A single tyrosine stands out from a helix at this site on Cse2/CasB, a type I-E CRISPR-associated protein from Bacillota. The site also takes in several loops and a charged helical stretch.

Target sequence: MNKRQQVKTFVGRKLTRFERNKENGSGKAELAALRRGVGRRPGELPELTGTFLNEMPEELMGHTDAPSSAEWAVYTALTLYALHQQGQNQPMHLEGQKLGTAIRYLMPSGMPEDNPPILARFNQMAASADIAELAQHLRGIVTLLRANSIPLDYIDLADDLYRYQFEDNRNSLRLKWGRDFYRTPLNETDSKNNTEH

The starting binder, a 117-residue nanobody: EVQLVESGGGLVQPGRSLTLSCAASGFDFSLYIMGWYRQAPGKQRELVAAIVNKFTLYADSVKGRFTISRDNAKNSIYLQMNSLRPEDTALYYCAASSGSGEEDRYWGQGTQVTVSS

In silico complex, binder last:
Amino acid sequence: MNKRQQVKTFVGRKLTRFERNKENGSGKAELAALRRGVGRRPGELPELTGTFLNEMPEELMGHTDAPSSAEWAVYTALTLYALHQQGQNQPMHLEGQKLGTAIRYLMPSGMPEDNPPILARFNQMAASADIAELAQHLRGIVTLLRANSIPLDYIDLADDLYRYQFEDNRNSLRLKWGRDFYRTPLNETDSKNNTEH
Amino acid sequence: EVQLVESGGGLVQPGRSLTLSCAASGFDFSLYIMGWYRQAPGKQRELVAAIVNKFTLYADSVKGRFTISRDNAKNSIYLQMNSLRPEDTALYYCAASSGSGEEDRYWGQGTQVTVSS
């Protein structure tokens, strides 16, 4: 299994556990600790070490003082999930809801150029210089997604976060996000299906 | 007790349309991810469409032809299937999940859709 697939599988297993335990005391405490980790580096908060490293495949673990690309991806996805799920009755992790599509749902109608504040957030995210900057822009986006109860695929996000750390993947990743963000909406069909019931 | 009851299956000619329904009970419907899965003979069960709140997703093979919808007042989801093809022939299952794990997913008994001339 390659490292991308190992990251996705590991994050998926963690998300399943958090979803099962979100209502019990230890699960709530673990999610609260993850939320305190948003905006910090992997390893900076000792109370999170077990949460993202326990059962992690050896191949994903770093060997230097710096976190590995996989450790960054897992850490960032799980802390942002905990932020996103806070105060939500419905699952905020939804497989298939890609990042560009989720951001698109923040716009009430029209194209990105008709929504300058959302377009600016998308462009700032896509222009991030490194994983730490990307995580900071994603925090702002996830806060908006939470406020609107818009779910996101956190397994796919973890893969995006892993890939972004390799410069030769960044152009294809920006294209992936942009295609979903700029897709012409089928608003009439979606509106009709949801408004009459 | 959780119950998911599918209806609306049948035999149809290629190119025609069919609407599947699933009535749900025994859980807080508005809090669950609802979905349609299908299983053709000799194949594994696959996701067709899912909906949470008003957000939908579809398998690539059915995009543009199938539409999932839900009615919270009736605790029901629907699958509008247009431009049906022989490849859509399968047993269609309604599914409900409060999370992402397969073992936490509830299943209906299924309704058969057969597309044949």
């Amino acid at each position: 299994m390659n490292k991308r697939q190992q990251v996705k599988t590991f994050v998926g297993r963690k998300l399943t556990r958090f979803e099962r335990n979100k209502e019990n005391g230890s699960g709530k405490a673990e999610l609260a600790a993850l939320r305190r980790g948003v905006g910090r580096r992997p390893g900076e908060l000792p109370e999170l070490t077990g949460t993202f490293l326990n059962e992690m495949p050896e191949e994903l673990m770093g060997h230097t003082d710096a976190p590995s690309s996989a450790e960054w991806a897992v850490y960032t996805a799980l802390t942002l999930y905990a932020l996103h799920q806070q105060g939500q009755n419905q699952p905020m992790h939804l497989e298939g809801q890609k990042l560009g599509t989720a951001i698109r749902y923040l716009m009430p109608s029209g194209m990105p150029e008709d929504n300058p504040p959302i377009l600016a957030r998308f462009n700032q995210m896509a222009a991030s210089a490194d994983i730490a900057e990307l995580a900071q822009h994603l925090r702002g986006i996830v806060t908006l997604l939470r406020a609107n109860s818009i779910p996101l695929d956190y397994i796919d996000l973890a893969d995006d976060l892993y890939r972004y750390q390799f410069e030769d993947n960044r152009n294809s990743l920006r294209l992936k996000w942009g295609r979903d963000f700029y897709r012409t909406p089928l608003n009439e069909t979606d509106s009709k299906n949801n408004t009459e019931h | 007790e959780v119950q998911l009851v599918e209806s609306g299956g049948g035999l149809v000619q290629p190119g025609r349309s069919l609407t599947l329904s699933c009535a749900a009970s025994g859980f807080d419907f508005s809090l669950y991810i609802m979905g349609w899965y299908r299983q053709a003979p000799g194949k594994q069960r696959e996701l067709v469409a899912a909906i949470v709140n008003k957000f939908t997703l579809y398998a690539d093979s059915v995009k543009g032809r199938f539409t999932i919808s839900r009615d919270n007042a009736k605790n029901s989801i629907y699958l509008q299937m247009n431009s049906l093809r022989p490849e859509d022939t399968a047993l269609y299952y309604c599914a409900a999940s409060s999370g992402s794990g397969e073992e936490d997913r509830y299943w209906g008994q299924g309704t058969q859709v057969t597309v044949s001339s």

Every structure and outcome here comes from computational prediction rather than measurement, and real binding may differ. Residues are numbered sequentially along each chain, not by an antibody scheme.

In the starting model, the binder's CDR1 and CDR2 lay against the target loop from N89 to G96, CDR2 also reached target Y105, and CDR3 met target E19 and R20.

## Variant 1: V52M+S100Q

Binder V52 rested against target Q90 and L94, while binder S100 hydrogen-bonded to target E19 through both backbone and side chain. The interface with V52M+S100Q was predicted to be far worse than the starting one. No reliable binding pose emerged. The longer side chains may have crowded the interface, but neither could be blamed individually.

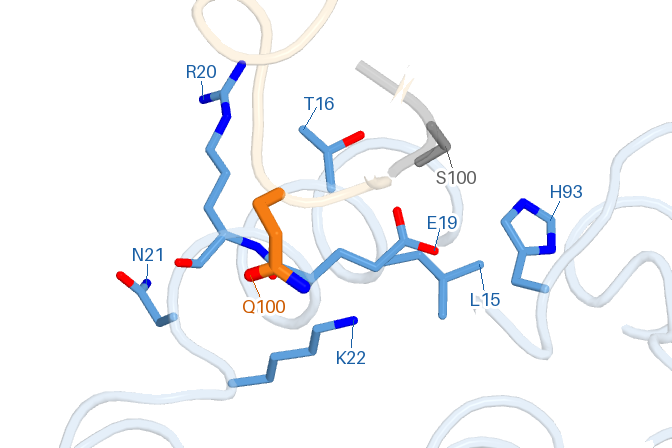
S100Q laid onto the starting pose, with the old side chain gray, the new one orange, and target residues including T16, E19 and R20 blue. In every panel, a dashed line is a polar contact in that particular model; the description keeps to bonds found in a majority of the models.

## Variant 2: F55V+S100A

Binder F55 lay against target Y105, I150 and P151, and S100 was bonded to target E19. The F55V+S100A variant was predicted to bind more tightly than the start and became the current lead. V55 kept the same neighbours, while A100 only grazed target T16 and E19. The binder shifted, gaining a hydrogen bond from its T56 backbone to target Y105 and moving V52 from target L94 to P151. Smaller side chains may have let it settle better, though the two effects were not separated.

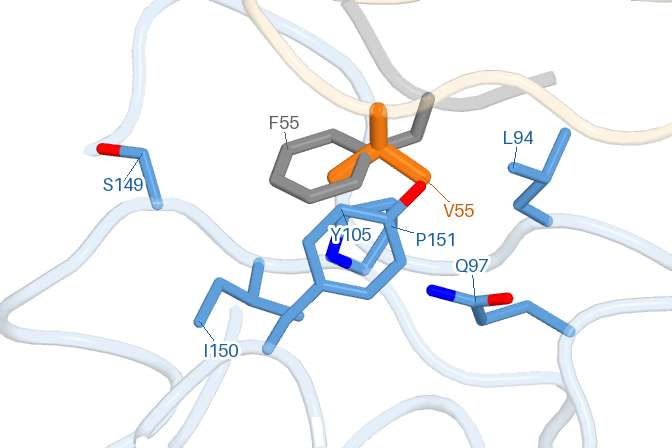
F55V beside target Y105, I150 and P151.

## Variant 3: A100Y

Binder A100 only brushed target T16 and E19. With A100Y installed, the nanobody was expected to be far inferior to the current lead. It could not be placed with confidence, suggesting that a phenol ring was hard to accommodate beside this helix.

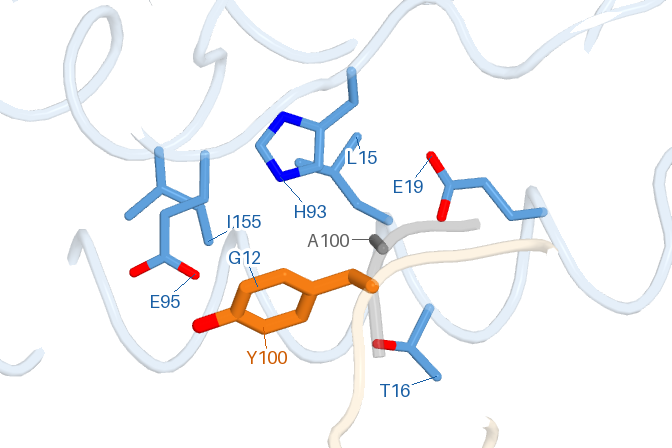
A100Y among target L15, T16, E19 and H93.

## Variant 4: Y58N+A100W

Binder Y58 made marginal contact with target N187, as A100 did with target T16 and E19. The computed interface for Y58N+A100W was far poorer than the current lead's. There was no dependable pose. Bulk at position 100 was a plausible cause, given the tyrosine result, but Y58N may have contributed.

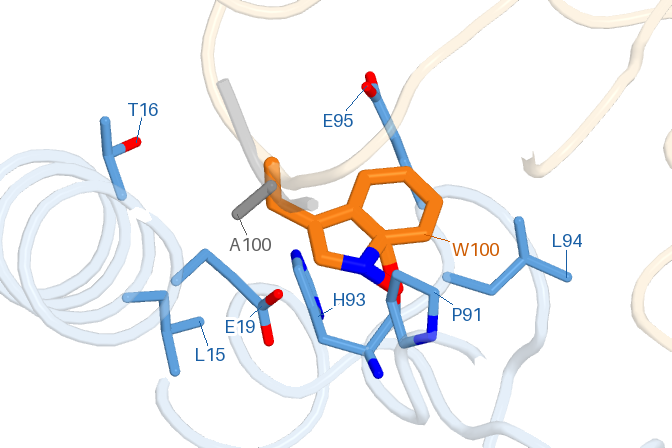
A100W among target T16, E19, H93 and L94.

## Variant 5: V52L

In CDR2, binder V52 sat against target Q90 and P151. The V52L complex was predicted to be much tighter than that of the current lead, and the change was carried forward. Leucine kept both contacts and reached target P91. Binder N53 also gained a hydrogen bond to target Q90, and binder L57 met target Q97. The extra carbon probably filled a gap between the two nonpolar proline rings.

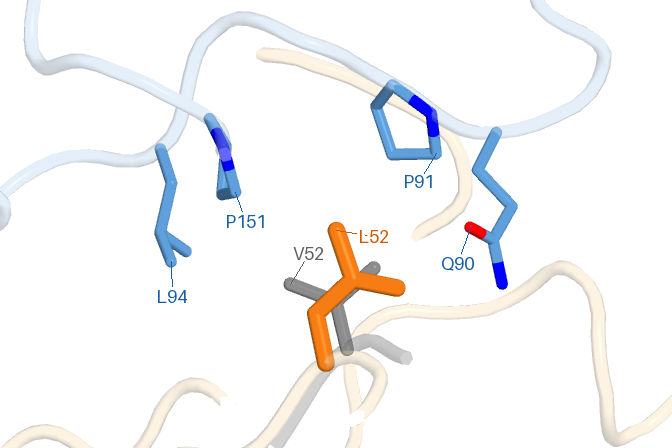
V52L with target Q90, P91, L94 and P151.

## Variant 6: A100F

Binder A100 still made only glancing contact with target T16 and E19. Carrying A100F, the nanobody was modelled as a weaker binder than the current lead. The ring lodged against target L15, E19, Y81 and H93, but binder D104 lost its salt bridge to target R20. Making room for the ring apparently cost CDR3 more than the added packing returned.

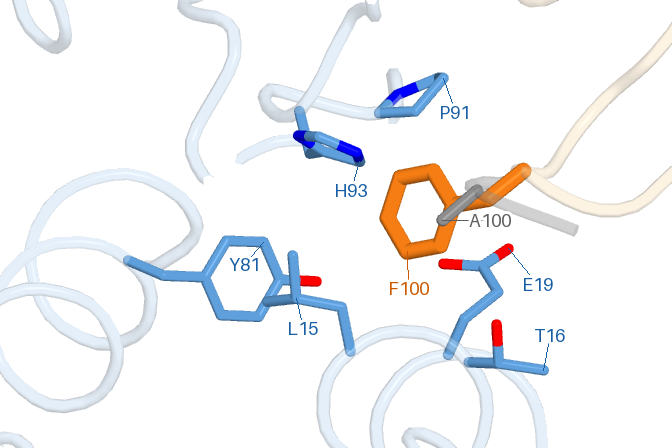
A100F with target L15, E19, Y81 and H93.

## Variant 7: I33P+N53H

Binder I33 in CDR1 covered target P91 and L94, while N53 hydrogen-bonded to target Q90 and the backbone of target S149. The predicted interface for I33P+N53H fell far below the current lead's. No trustworthy pose was found. Proline could have distorted the backbone, and histidine could have broken asparagine's bridge between two target loops.

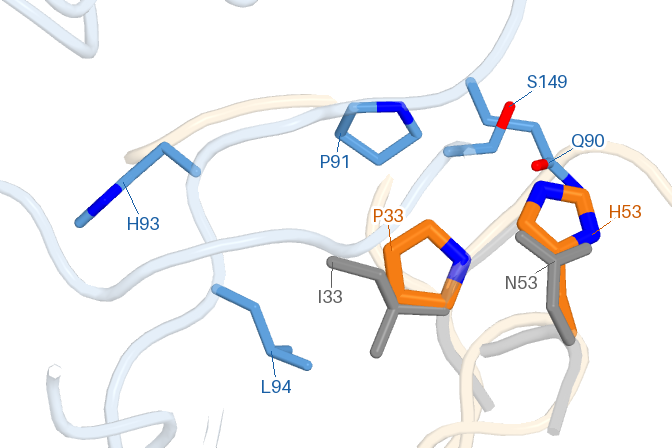
I33P+N53H laid onto the earlier design's pose, near target Q90, P91, L94 and S149.

## Variant 8: S98R

Binder S98 in CDR3 scarcely reached target E19, K22 and P91. The S98R variant was computed to bind more tightly than the current lead and replaced it. Arginine hydrogen-bonded to the backbone of target N89, and the binder's A100 backbone gained a bond to target E19. These bonds presumably outweighed any repulsion from nearby target K22.

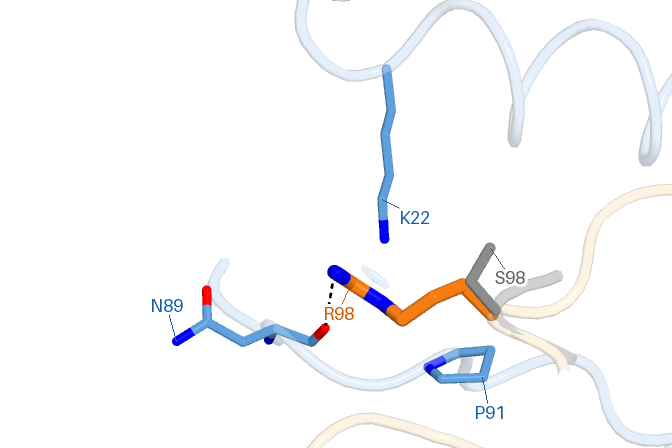
S98R beside target K22, N89 and P91.

## Variant 9: L31S+L52N

Binder L31 leaned on target N89, and L52 on target Q90, P91 and P151. With L31S+L52N in place, the binder was predicted to be inferior to the current lead. In a shifted pose, S31 only skimmed the target loop and N52 retained just P151. Binder Y32 and N53 gained backbone bonds to target Q90, but the bonds to target S149 and N89 disappeared. Lost nonpolar packing was a likely cause, from either change or both.

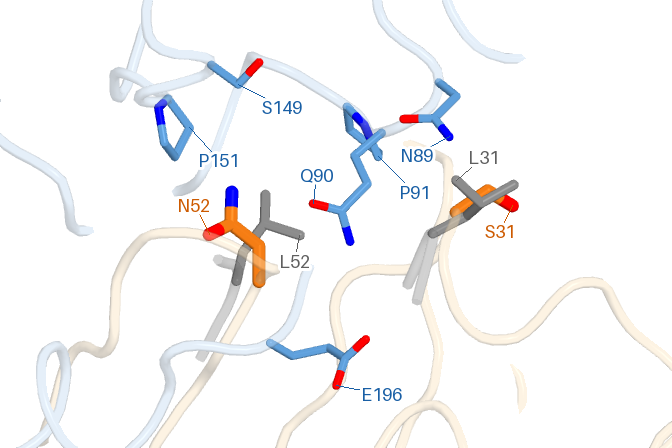
L31S+L52N with target N89, Q90, P91 and P151.

## Variant 10: L52N

Here binder L52, which touched target Q90, P91 and P151, changed alone. The L52N interface was predicted to be worse than the current lead's. Asparagine again kept only P151, the same exchange of hydrogen bonds followed, and binder A100 lost its bond to target E19. L52N was therefore enough to cause a decline, probably because a polar amide suits the proline surfaces poorly.

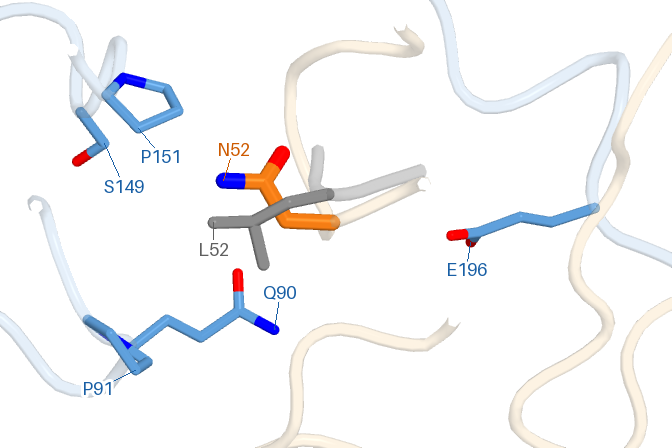
L52N with target Q90, P91, S149 and P151.

## Variant 11: L57H

Binder L57 in CDR2 stretched across target L94, G96 and Q97. The L57H complex was expected to be much weaker than that of the current lead. Histidine hydrogen-bonded to the G96 backbone but gave up L94 and Q97. The pose moved, and binder N53 lost its bond to target S149. The new polar contact seemingly could not replace leucine's hydrophobic fit.

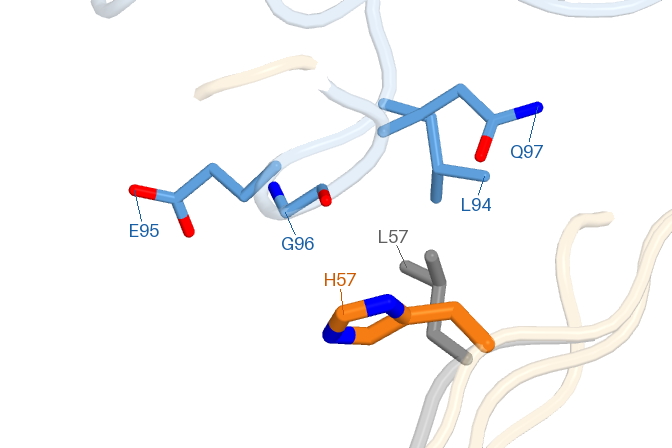
L57H against target L94, E95, G96 and Q97.

## Variant 12: T56G+E103D

Binder T56 bonded through its backbone to target Y105, and binder E103 formed a salt bridge with target R20. With T56G+E103D, the nanobody was predicted to be a far poorer binder than the current lead. Both interactions survived, and D103 also lay against R20, but binder D104 lost its own bridge to that arginine. The contacts hardly explain so large a drop, although glycine may have loosened CDR2.

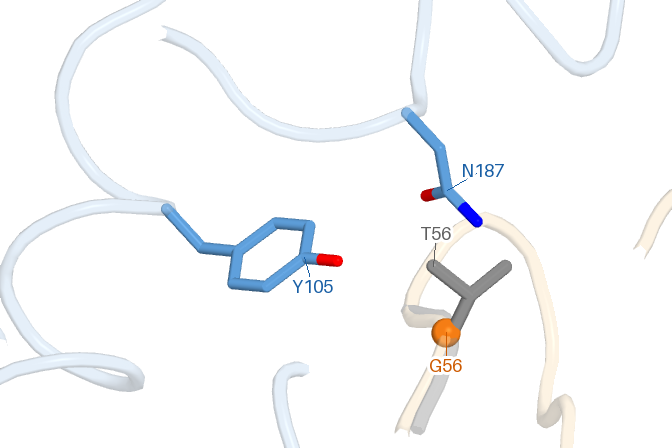
T56G near target Y105 and N187.

## Variant 13: I33L

Binder I33 contacted target P91 and L94. The modelled interface for I33L was worse than the current lead's. Leucine held L94 but lost P91, and the bridge from binder D104 to target R20 went too. Since these side chains are isomers, the position of the branch probably mattered.

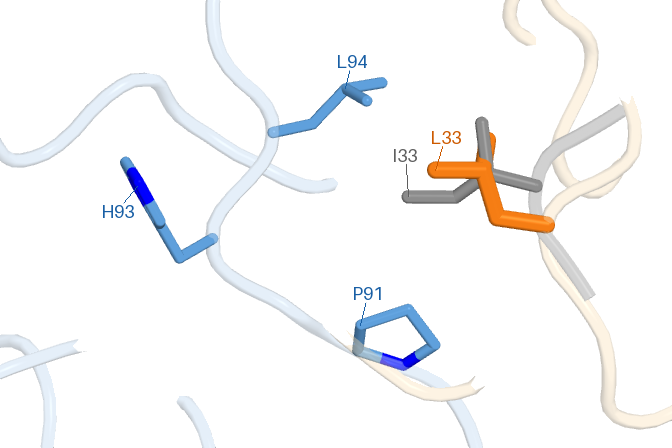
I33L beside target P91, H93 and L94.

## Variant 14: L31S+L52V

Binder L31 touched target N89, while L52 spanned target Q90, P91 and P151. The L31S+L52V variant was predicted to bind less tightly than the current lead. Serine still met N89, but valine fell short of P91. The pose shifted, and binder N53 and R98 lost their bonds to target Q90 and N89 respectively. Undoing V52L could account for the decline, though L31S was never tried alone.

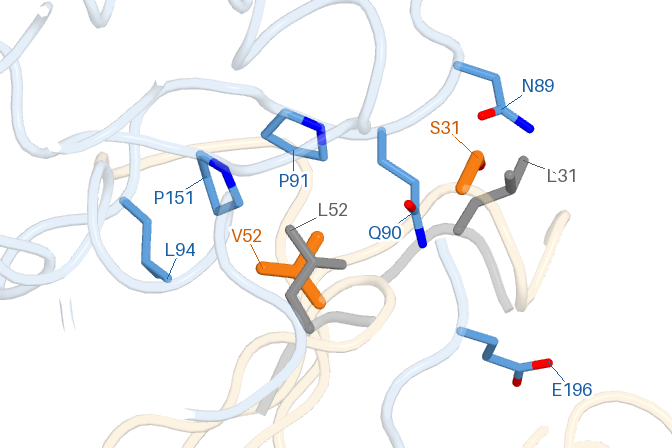
L31S+L52V with target N89, Q90, P91 and P151.

## Variant 15: L52G

This change removed the binder side chain lying against target Q90, P91 and P151. With L52G installed, binding was expected to be far inferior to the current lead's. Glycine barely reached Q90, and the binder repositioned. Despite new backbone bonds from binder Y32 and N53 to target Q90, it lost packing on target Q97 and bonds to target S149 and N89. The leucine had probably been bracing its neighbours as well as filling space.

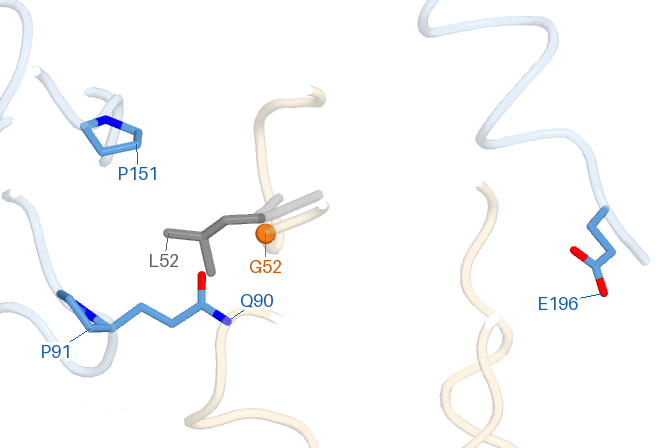
L52G with target Q90, P91 and P151.

## What the target wants

The best design was variant 8, carrying V52L+F55V+S98R+S100A. It was predicted to bind far better than the start, with a confidently modelled interface.

Final sequence: EVQLVESGGGLVQPGRSLTLSCAASGFDFSLYIMGWYRQAPGKQRELVAAILNKVTLYADSVKGRFTISRDNAKNSIYLQMNSLRPEDTALYYCAASRGAGEEDRYWGQGTQVTVSS

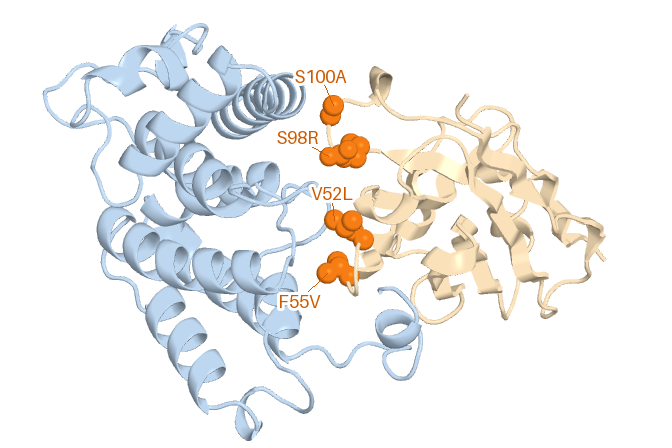
The whole final complex, with the target pale blue, the binder pale orange and the side chains that differ from the start as orange spheres.

The predictions favor an aliphatic core over target P91, L94 and P151, made of binder isoleucine at 33 and leucines at 52 and 57. Valine at 55 against target Y105 and alanine at 100 beside target E19 are favored as a pair.

Around that core, the favored design uses asparagine at binder position 53 to link target Q90 and S149, and arginine at 98 to reach the backbone of target N89. The backbones of binder S30, T56 and A100 bond to target Q90, Y105 and E19 respectively. Binder E103 and D104 both pair with target R20, and every variant seen to lose the D104 bridge ranked lower.

The predictions argue against aromatic rings at binder position 100, small or polar residues at 52, histidine at 57 and even leucine at 33. At 52 and 57, new hydrogen bonds did not make up for lost hydrophobic packing.